Student: The target is a J domain-containing protein from Pseudomonadota: MLKWLLLLAIVYAAWRFLRPAPKRQRSPLAEARALLGVTHDADEAAIRAAHRRLISEIHPDRGGSPERARQANAARDTLLARLRRD

The starting binder is an antibody Fv, numbered sequentially along each chain: VH: QVQLKQSGPGLVQPSQSLSITCTVSGFSLTDAFVHWVRQSPGKGLEWLGVITSKGRKYYNTPFTSRLSINKDNSKSQVFFKMNSLQSNDTAIYYCAREDIDDQPVLDYWGQGTLVTVSA VL: DILLTQSPVILSVSPGERVSFSCRASQSIGDNLHWYQQRTNGSPRLLIKYASTLQSGIPSRFSGSGSGTDFTLSINSVESEDIADYYCQQSNNNLITFGAGTKLELK

The predicted pose of the binder on its target:
């Protein structure tokens, strides 16, 4: 009697906790940092290095994507503009 | 949690200076910009200036000659000073936070300081 | 230099109605448009950032849309606590400009 009620509770709890989290929407700065893999305290050198690394990964053997390159360039420019403003 | 509390005088004589202190809690001034905005019946919400997390200052053009914004990170205080007040400077003055990870979006505001410039 | 024109100046509604607020920018600002609520005797409260991103803690009945020059804030079912003034704000080019506001009132 209680055993199958406990199983249903466990199944419900597992289903409840295994559901995908809602997708969080990030601010433009947070998106740019995530794209380049840098922290909020990254300096210009760190941002430029991360950008060079990402650009080299986009290009080789897989044909590269102009859109991904534009996204990487936009992310670099967004973060450098924030550094200059601050 | 995040709070901005304002203090300062409410009644100011013409040609005098206005000083308002914004004391923040729940975040560090090294992790945010603090903006100043005023609100008046004639001009609505009007942006005055900002002090950045690193202490750089930007002032709206009409105020560059008479506005000074400073801060003390260790005391969690931002200081607003405006000189040569006239009757059209009567307004509610706010400090407001821009988080370091958001562009100029003001997510938390002080309670406002009503400043009346007597005629 | 960027002007924000809010319309109408006043919206009069009954509880439960859907309402929309308009903000028009004098030039394209992408999605750099944010919405604030101000209740009587209160400070502005951030509702929507980047045209459509709901701020944490804001009820889901609020939504925002638009890009470029034309932006809309919507409340899908107005509650009495929503009676306030509503302002748009732009942040393009590091200068902050506010619209003149739209007052929401009860019929």

Where do they meet?

Tutor: All structures and binding outcomes here are predicted, not measured. I mark binder residues heavy or light; unmarked residues are the target's. The site spans Q25 to A30, R33, H40, R82 and the terminal R84 to D86.

Heavy F33 rests against R82, R85 and D86, while heavy T52, S53 and K54 hydrogen-bond to D86. In the third heavy loop, heavy E98 forms salt bridges with R82 and R85, and heavy D101 with R33. Light Y50 covers S27 and P28. Each variant adds swaps to the best design so far, the template.

Student: What does heavy I100P + heavy Q103N + light Y50W do?

Tutor: Heavy I100 starts against H40, heavy Q103 grazes L29 and R82, and light Y50 lies on S27 and P28. Expected binding is about unchanged, so the template stays. Light D31 gains a salt bridge to R24, perhaps offset by lost hydrogen bonds to D86 and R82.

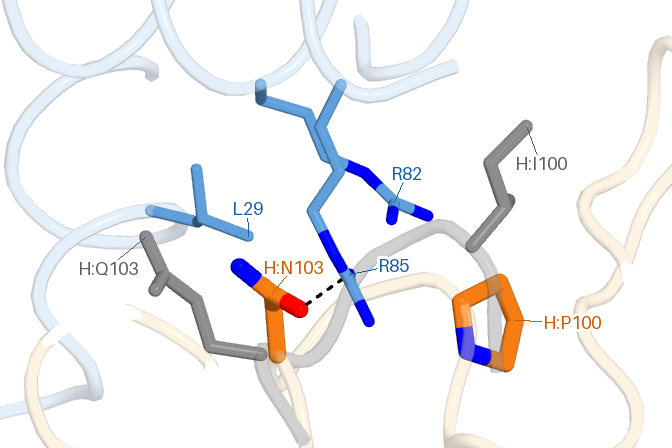
Heavy I100P + heavy Q103N near L29, R82 and R85, with old side chains gray (overlaid on the new pose), new ones orange and target residues blue. Throughout, dashed lines are the polar contacts of just the one model drawn; the text counts only contacts that most of the models share.

Student: And heavy K54A + heavy R56D + light T53R?

Tutor: The originals hydrogen-bond to D86, the R84 backbone and Q25, respectively. This variant is expected to be a much weaker binder. It has no reliable pose, so repulsion between the new aspartate and D86 is only a guess.

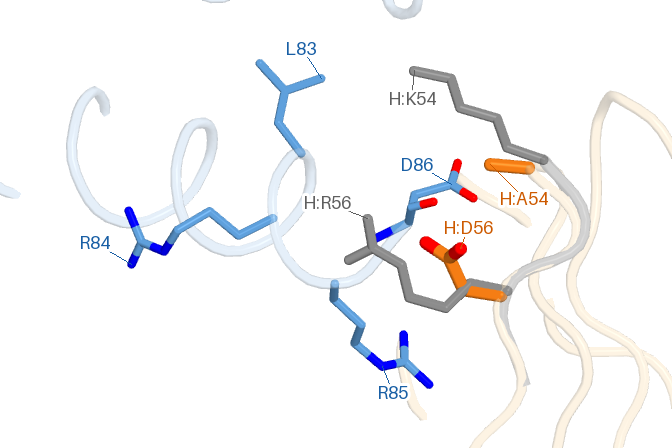
Heavy R56D + heavy K54A, overlaid on the template's pose beside R84 to D86.

Student: What about heavy D99E + heavy I100L + light N94F?

Tutor: Heavy D99 brushes R82, heavy I100 contacts H40, and light N94 hydrogen-bonds to R85. A much weaker binder is expected, with uncertain placement. Phenylalanine's side chain cannot hydrogen-bond like asparagine's, which may contribute.

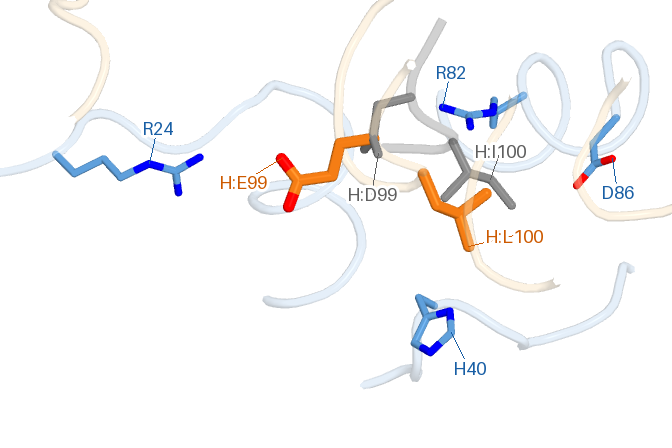
Heavy I100L + heavy D99E, with H40 and R82.

Student: How does heavy I100P + heavy Q103N + light G30R fare?

Tutor: The heavy pair again starts near H40, L29 and R82; light G30 has no steady contact. This is expected to be a stronger binder and becomes the template. Heavy N103 now hydrogen-bonds to R82 and R85, suggesting that the shorter amide fits these arginines. Yet the same heavy pair brings no gain alongside light Y50W, and light R30 makes no lasting contact, so the credit is unclear.

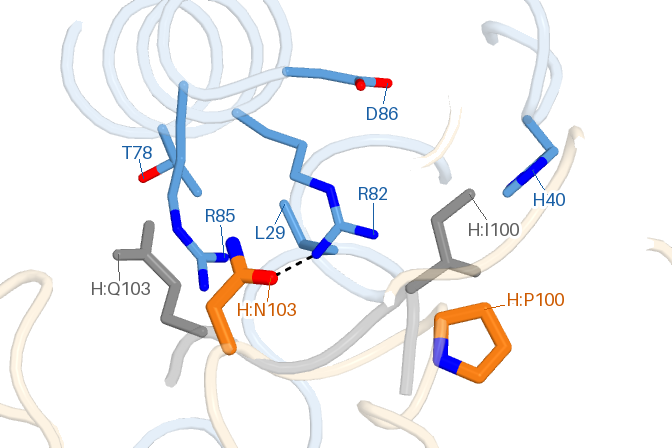
Heavy I100P + heavy Q103N among L29, H40, R82 and R85.

Student: And heavy D101V + heavy D102I + light T53Y?

Tutor: Heavy D101 bonds to the L29 backbone, touches A30 and pairs with R33. Heavy D102 skims R26 to L29 and R82, and light T53 skims R26. We expect a weaker binder. The pose shifts, light Y53 lies along K23 to R26, and the salt bridges from heavy D101 to R33 and heavy E98 to R82 disappear. Added packing apparently cannot replace charge pairing.

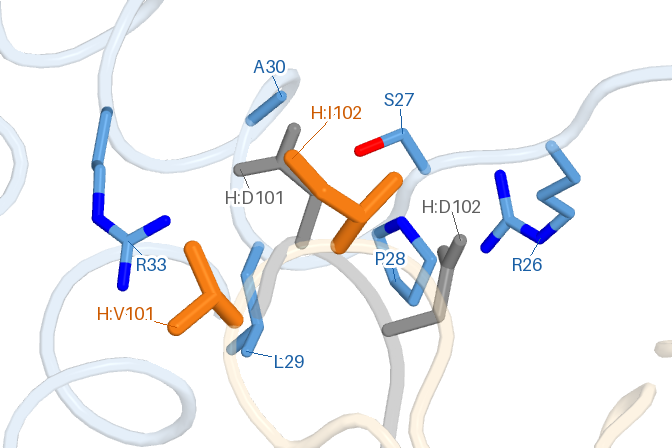
Heavy D101V + heavy D102I beside R26 to A30 and R33.

Student: What happens with heavy F33Y + heavy Y58V + light Y50W?

Tutor: Heavy F33 contacts R82, R85 and D86, heavy Y58 bonds to the R85 backbone, and light Y50 meets R26 and P28. The expectation is a much weaker binder, without a dependable pose. Valine probably cannot reach R85, and the added hydroxyl may crowd the target's end.

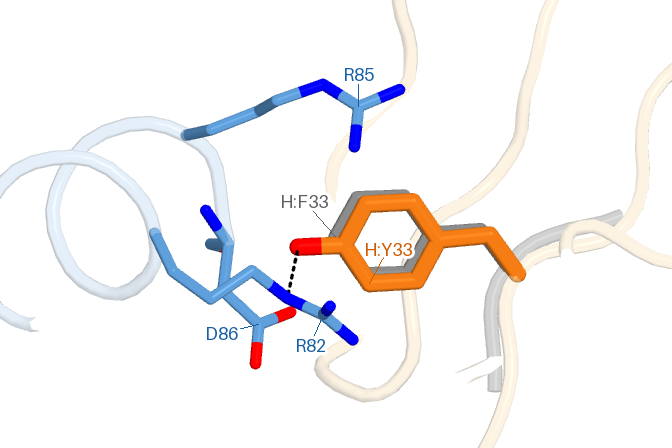
Heavy F33Y beside R82, R85 and D86.

Student: And heavy D31P + heavy T52S + light Y50R?

Tutor: Heavy D31 grazes H40, heavy T52 bonds to D86, and light Y50 rests on R26 and P28. It is expected to be a weaker binder. Serine keeps the D86 bond, but light R50 retains only P28, possibly because R26 repels it.

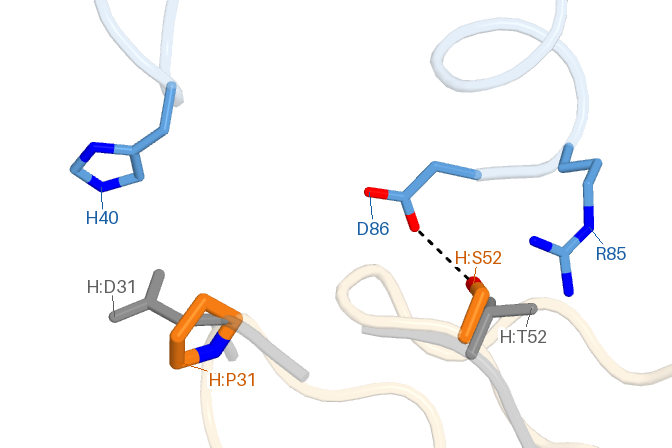
Heavy T52S + heavy D31P, with H40, R85 and D86.

Student: What of heavy P104G + light Y50W + light S56L?

Tutor: Heavy P104 brushes R85, light Y50 covers R26 and P28, and light S56 has no steady partner. A stronger binder is expected, and all three swaps enter the template. Tryptophan and glycine keep their predecessors' partners, while leucine grazes Q25. A broader ring or more flexible loop may help, but the contacts do not settle it.

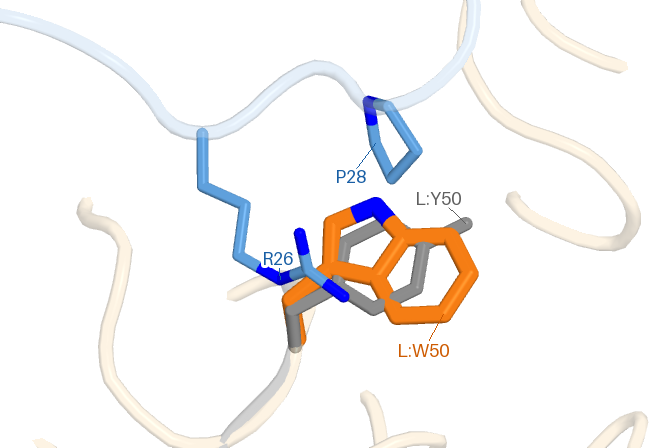
Light Y50W against R26 and P28, with the old binder overlaid on the new pose.

Student: How about heavy N103Q + light K49D + light Q55M?

Tutor: Heavy N103 bonds to R82 and R85, framework residue light K49 bonds to S27, and light Q55 skims Q25. This one is expected to be a much weaker binder. The pose shifts, glutamine settles on L29, and both light positions lose contact. Heavy D102 also loses its S27 bond, so weakened anchoring on both sides of the site seems responsible.

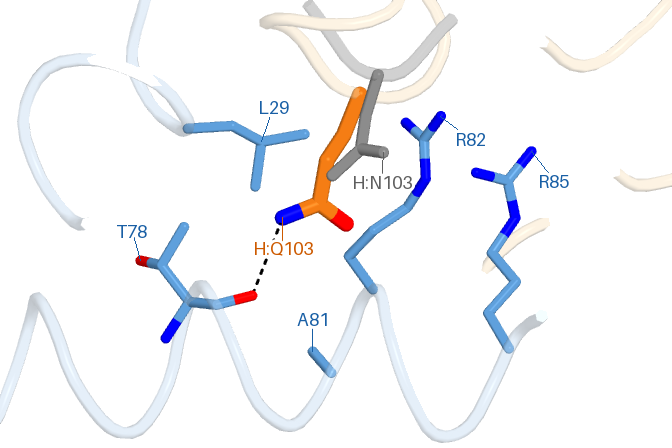
Heavy N103Q among L29, R82 and R85.

Student: And heavy S53T + heavy D102P + light L56S?

Tutor: The heavy S53 backbone bonds to D86, heavy D102 bonds to S27, and light L56 brushes Q25. We expect a much weaker binder, and no trustworthy pose emerges. Proline removes the polar side chain and may distort the loop.

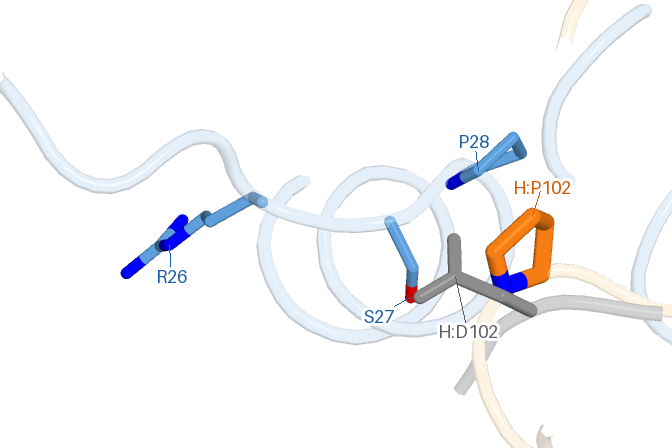
Heavy D102P beside R26, S27 and P28.

Student: What does heavy G104P + light D31N + light W50Y give?

Tutor: Heavy G104 grazes R85, light D31 forms a salt bridge with R26, and light W50 covers R26 and P28. The result is expected to be a much weaker binder. The bridge goes, tyrosine sits on S27 and P28, and hydrogen bonds from heavy D101 to L29 and light K49 to S27 vanish. Either reversal, or the lost charge, could be responsible.

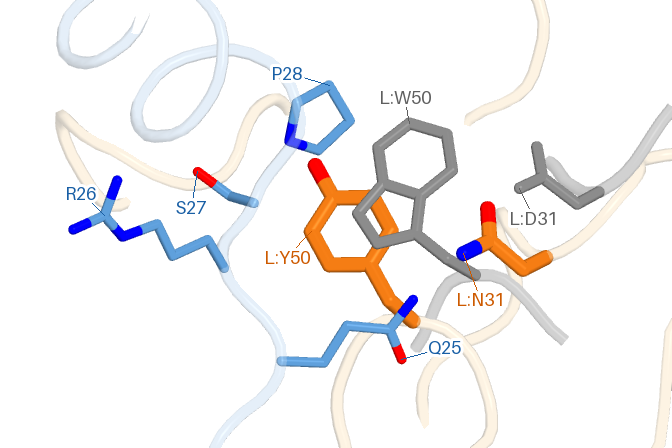
Light W50Y + light D31N along Q25 to P28.

Student: And heavy Y58R + heavy D102F + light L54I?

Tutor: The originals hydrogen-bond to R85, S27 and Q25, respectively. A weaker binder is expected. Arginine and isoleucine make no steady contact, while phenylalanine lies over R26 to P28 and light K49 loses its S27 bond. S27 seems to prefer polar partners.

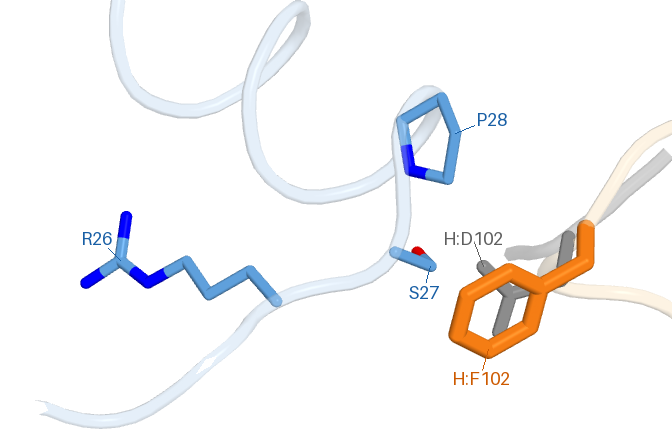
Heavy D102F near R26, S27 and P28.

Student: How does heavy A32S + heavy D99A + light D31N do?

Tutor: Only light D31 has a steady contact, its salt bridge to R26. The variant is expected to be a stronger binder and becomes the template. None of the new residues holds the target, so contacts do not explain the gain. The bridge looks dispensable, which points to heavy G104P or light W50Y in the earlier variant containing light D31N.

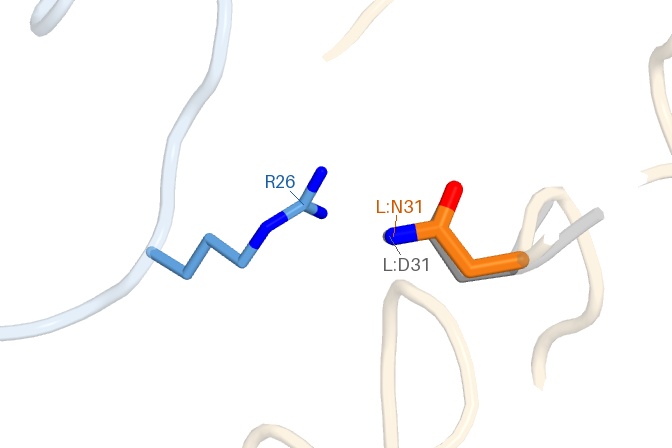
Light D31N with R26.

Student: What about heavy Y58F + heavy D101L + heavy N103R?

Tutor: Heavy Y58 bonds to the R85 backbone, heavy D101 engages L29, A30 and R33, and heavy N103 bonds to R82 and R85. Expect a much weaker binder, with no clear placement. Removing a hydroxyl and an acid while adding arginine beside arginines plausibly undoes the polar fit.

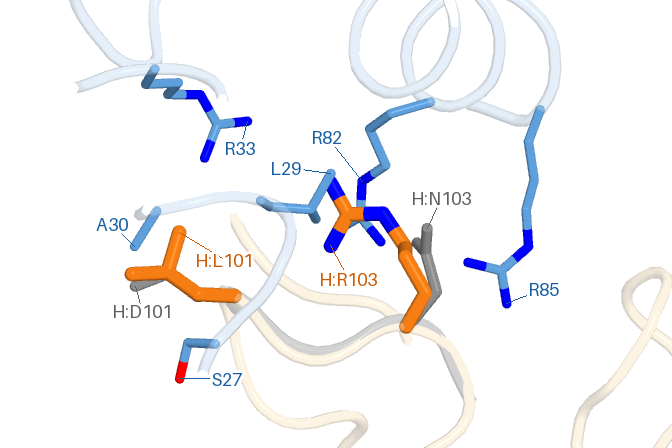
Heavy D101L + heavy N103R, overlaid on the template's pose near L29, R33, R82 and R85.

Student: And heavy F33N + heavy T52G + light W50I?

Tutor: Heavy F33 supports R82, R85 and D86, heavy T52 bonds to D86, and light W50 covers P28. This is expected to be a much weaker binder. The pose is unresolved, but all three side chains shrink, probably sacrificing packing surface.

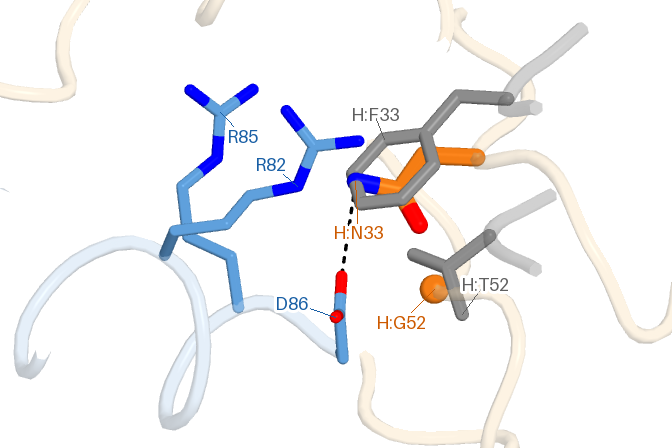
Heavy F33N + heavy T52G beside R82, R85 and D86.

Student: What comes of heavy S53D + heavy D102F + light N94S?

Tutor: Heavy S53 bonds to D86 through its backbone, heavy D102 bonds to S27, and light N94 skims R85. A much weaker binder is expected, lacking a convincing pose. An acid near D86 may compound the loss of a polar partner for S27.

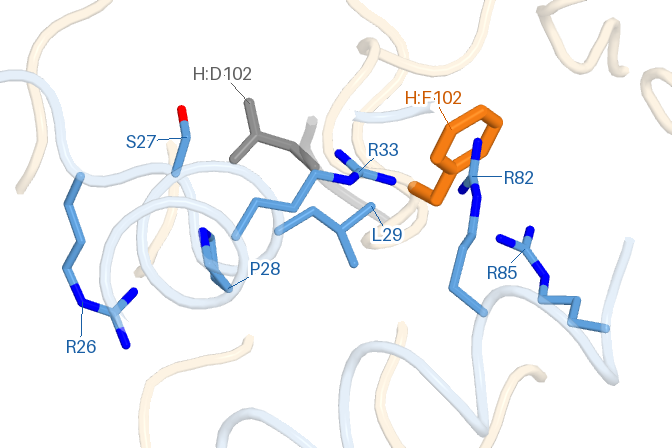
Heavy D102F, overlaid on the template's pose near R26 to L29.

Student: And heavy T52S + heavy S53R + heavy D102S?

Tutor: The first two positions bond to D86, the third to S27. We expect a much weaker binder. Heavy R53 gains a salt bridge to D86 but sits near the like-charged R82. Heavy S102 only grazes S27, and heavy D101 loses its L29 backbone bond. Those costs seem to outweigh the bridge.

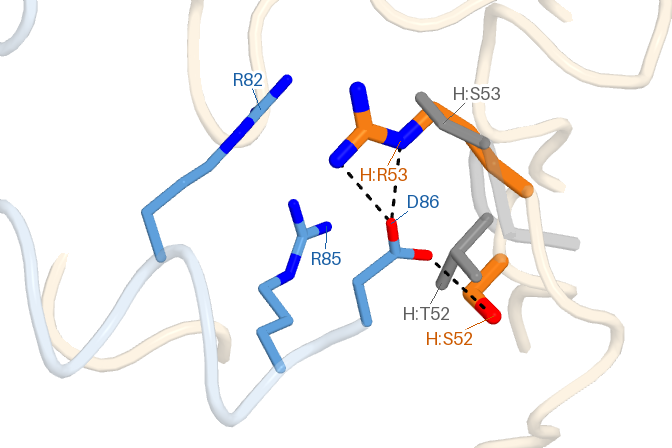
Heavy T52S + heavy S53R, with R82, R85 and D86.

Student: How about heavy F33R + light W50F + light T53L?

Tutor: Heavy F33 lies against R82, R85 and D86, light W50 against P28, and light T53 against R26. The variant is expected to be a much weaker binder. Phenylalanine meets S27 and P28, and leucine meets Q25. Heavy R33 pairs with D86 but approaches R82 and R85, while heavy T52 and the neighboring backbone lose their D86 bonds. Repulsion and a disturbed grip are likely causes.

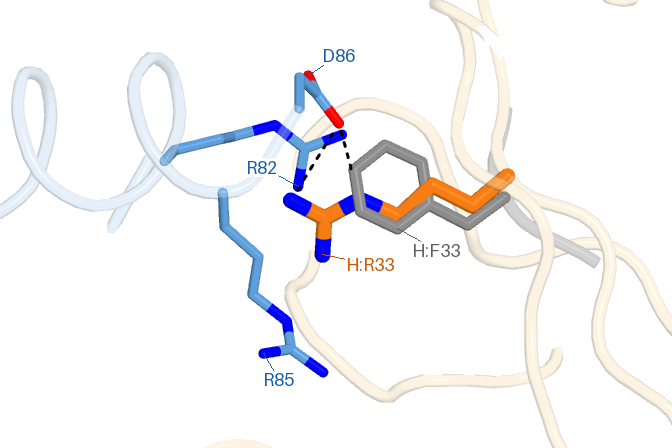
Heavy F33R among R82, R85 and D86.

Student: Which design comes out best?

Tutor: It carries heavy A32S + D99A + I100P + Q103N + P104G and light G30R + D31N + Y50W + S56L: VH: QVQLKQSGPGLVQPSQSLSITCTVSGFSLTDSFVHWVRQSPGKGLEWLGVITSKGRKYYNTPFTSRLSINKDNSKSQVFFKMNSLQSNDTAIYYCAREAPDDNGVLDYWGQGTLVTVSA VL: DILLTQSPVILSVSPGERVSFSCRASQSIRNNLHWYQQRTNGSPRLLIKWASTLQLGIPSRFSGSGSGTDFTLSINSVESEDIADYYCQQSNNNLITFGAGTKLELK

It is expected to be a much stronger binder than the start, although its modelled interface is only moderately confident.

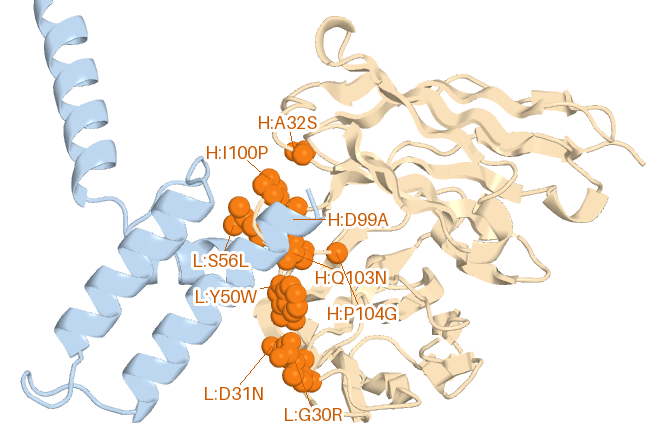
The final complex, with the target pale blue, the binder pale orange and side chains differing from the start as orange spheres.

Student: So what does this target want?

Tutor: The predictions favor acids and neutral hydrogen-bond partners facing R33, R82 and R85: heavy D101 for the first, heavy E98 and the short amide of heavy N103 for the other two. They favor polar side chains for S27, from heavy D102 and light K49, and aromatic rings at heavy F33, heavy Y58 and light W50 against the target's end and P28. D86 is held by heavy T52 and the adjoining backbone.

Because swaps come in groups and heavy E98 never varies, these preferences are inferences. Still, the predictions argue against adding arginine near R82 and R85, even for a salt bridge to D86, against hydrophobic replacements for heavy D101 and D102, and against giving up those aromatic rings.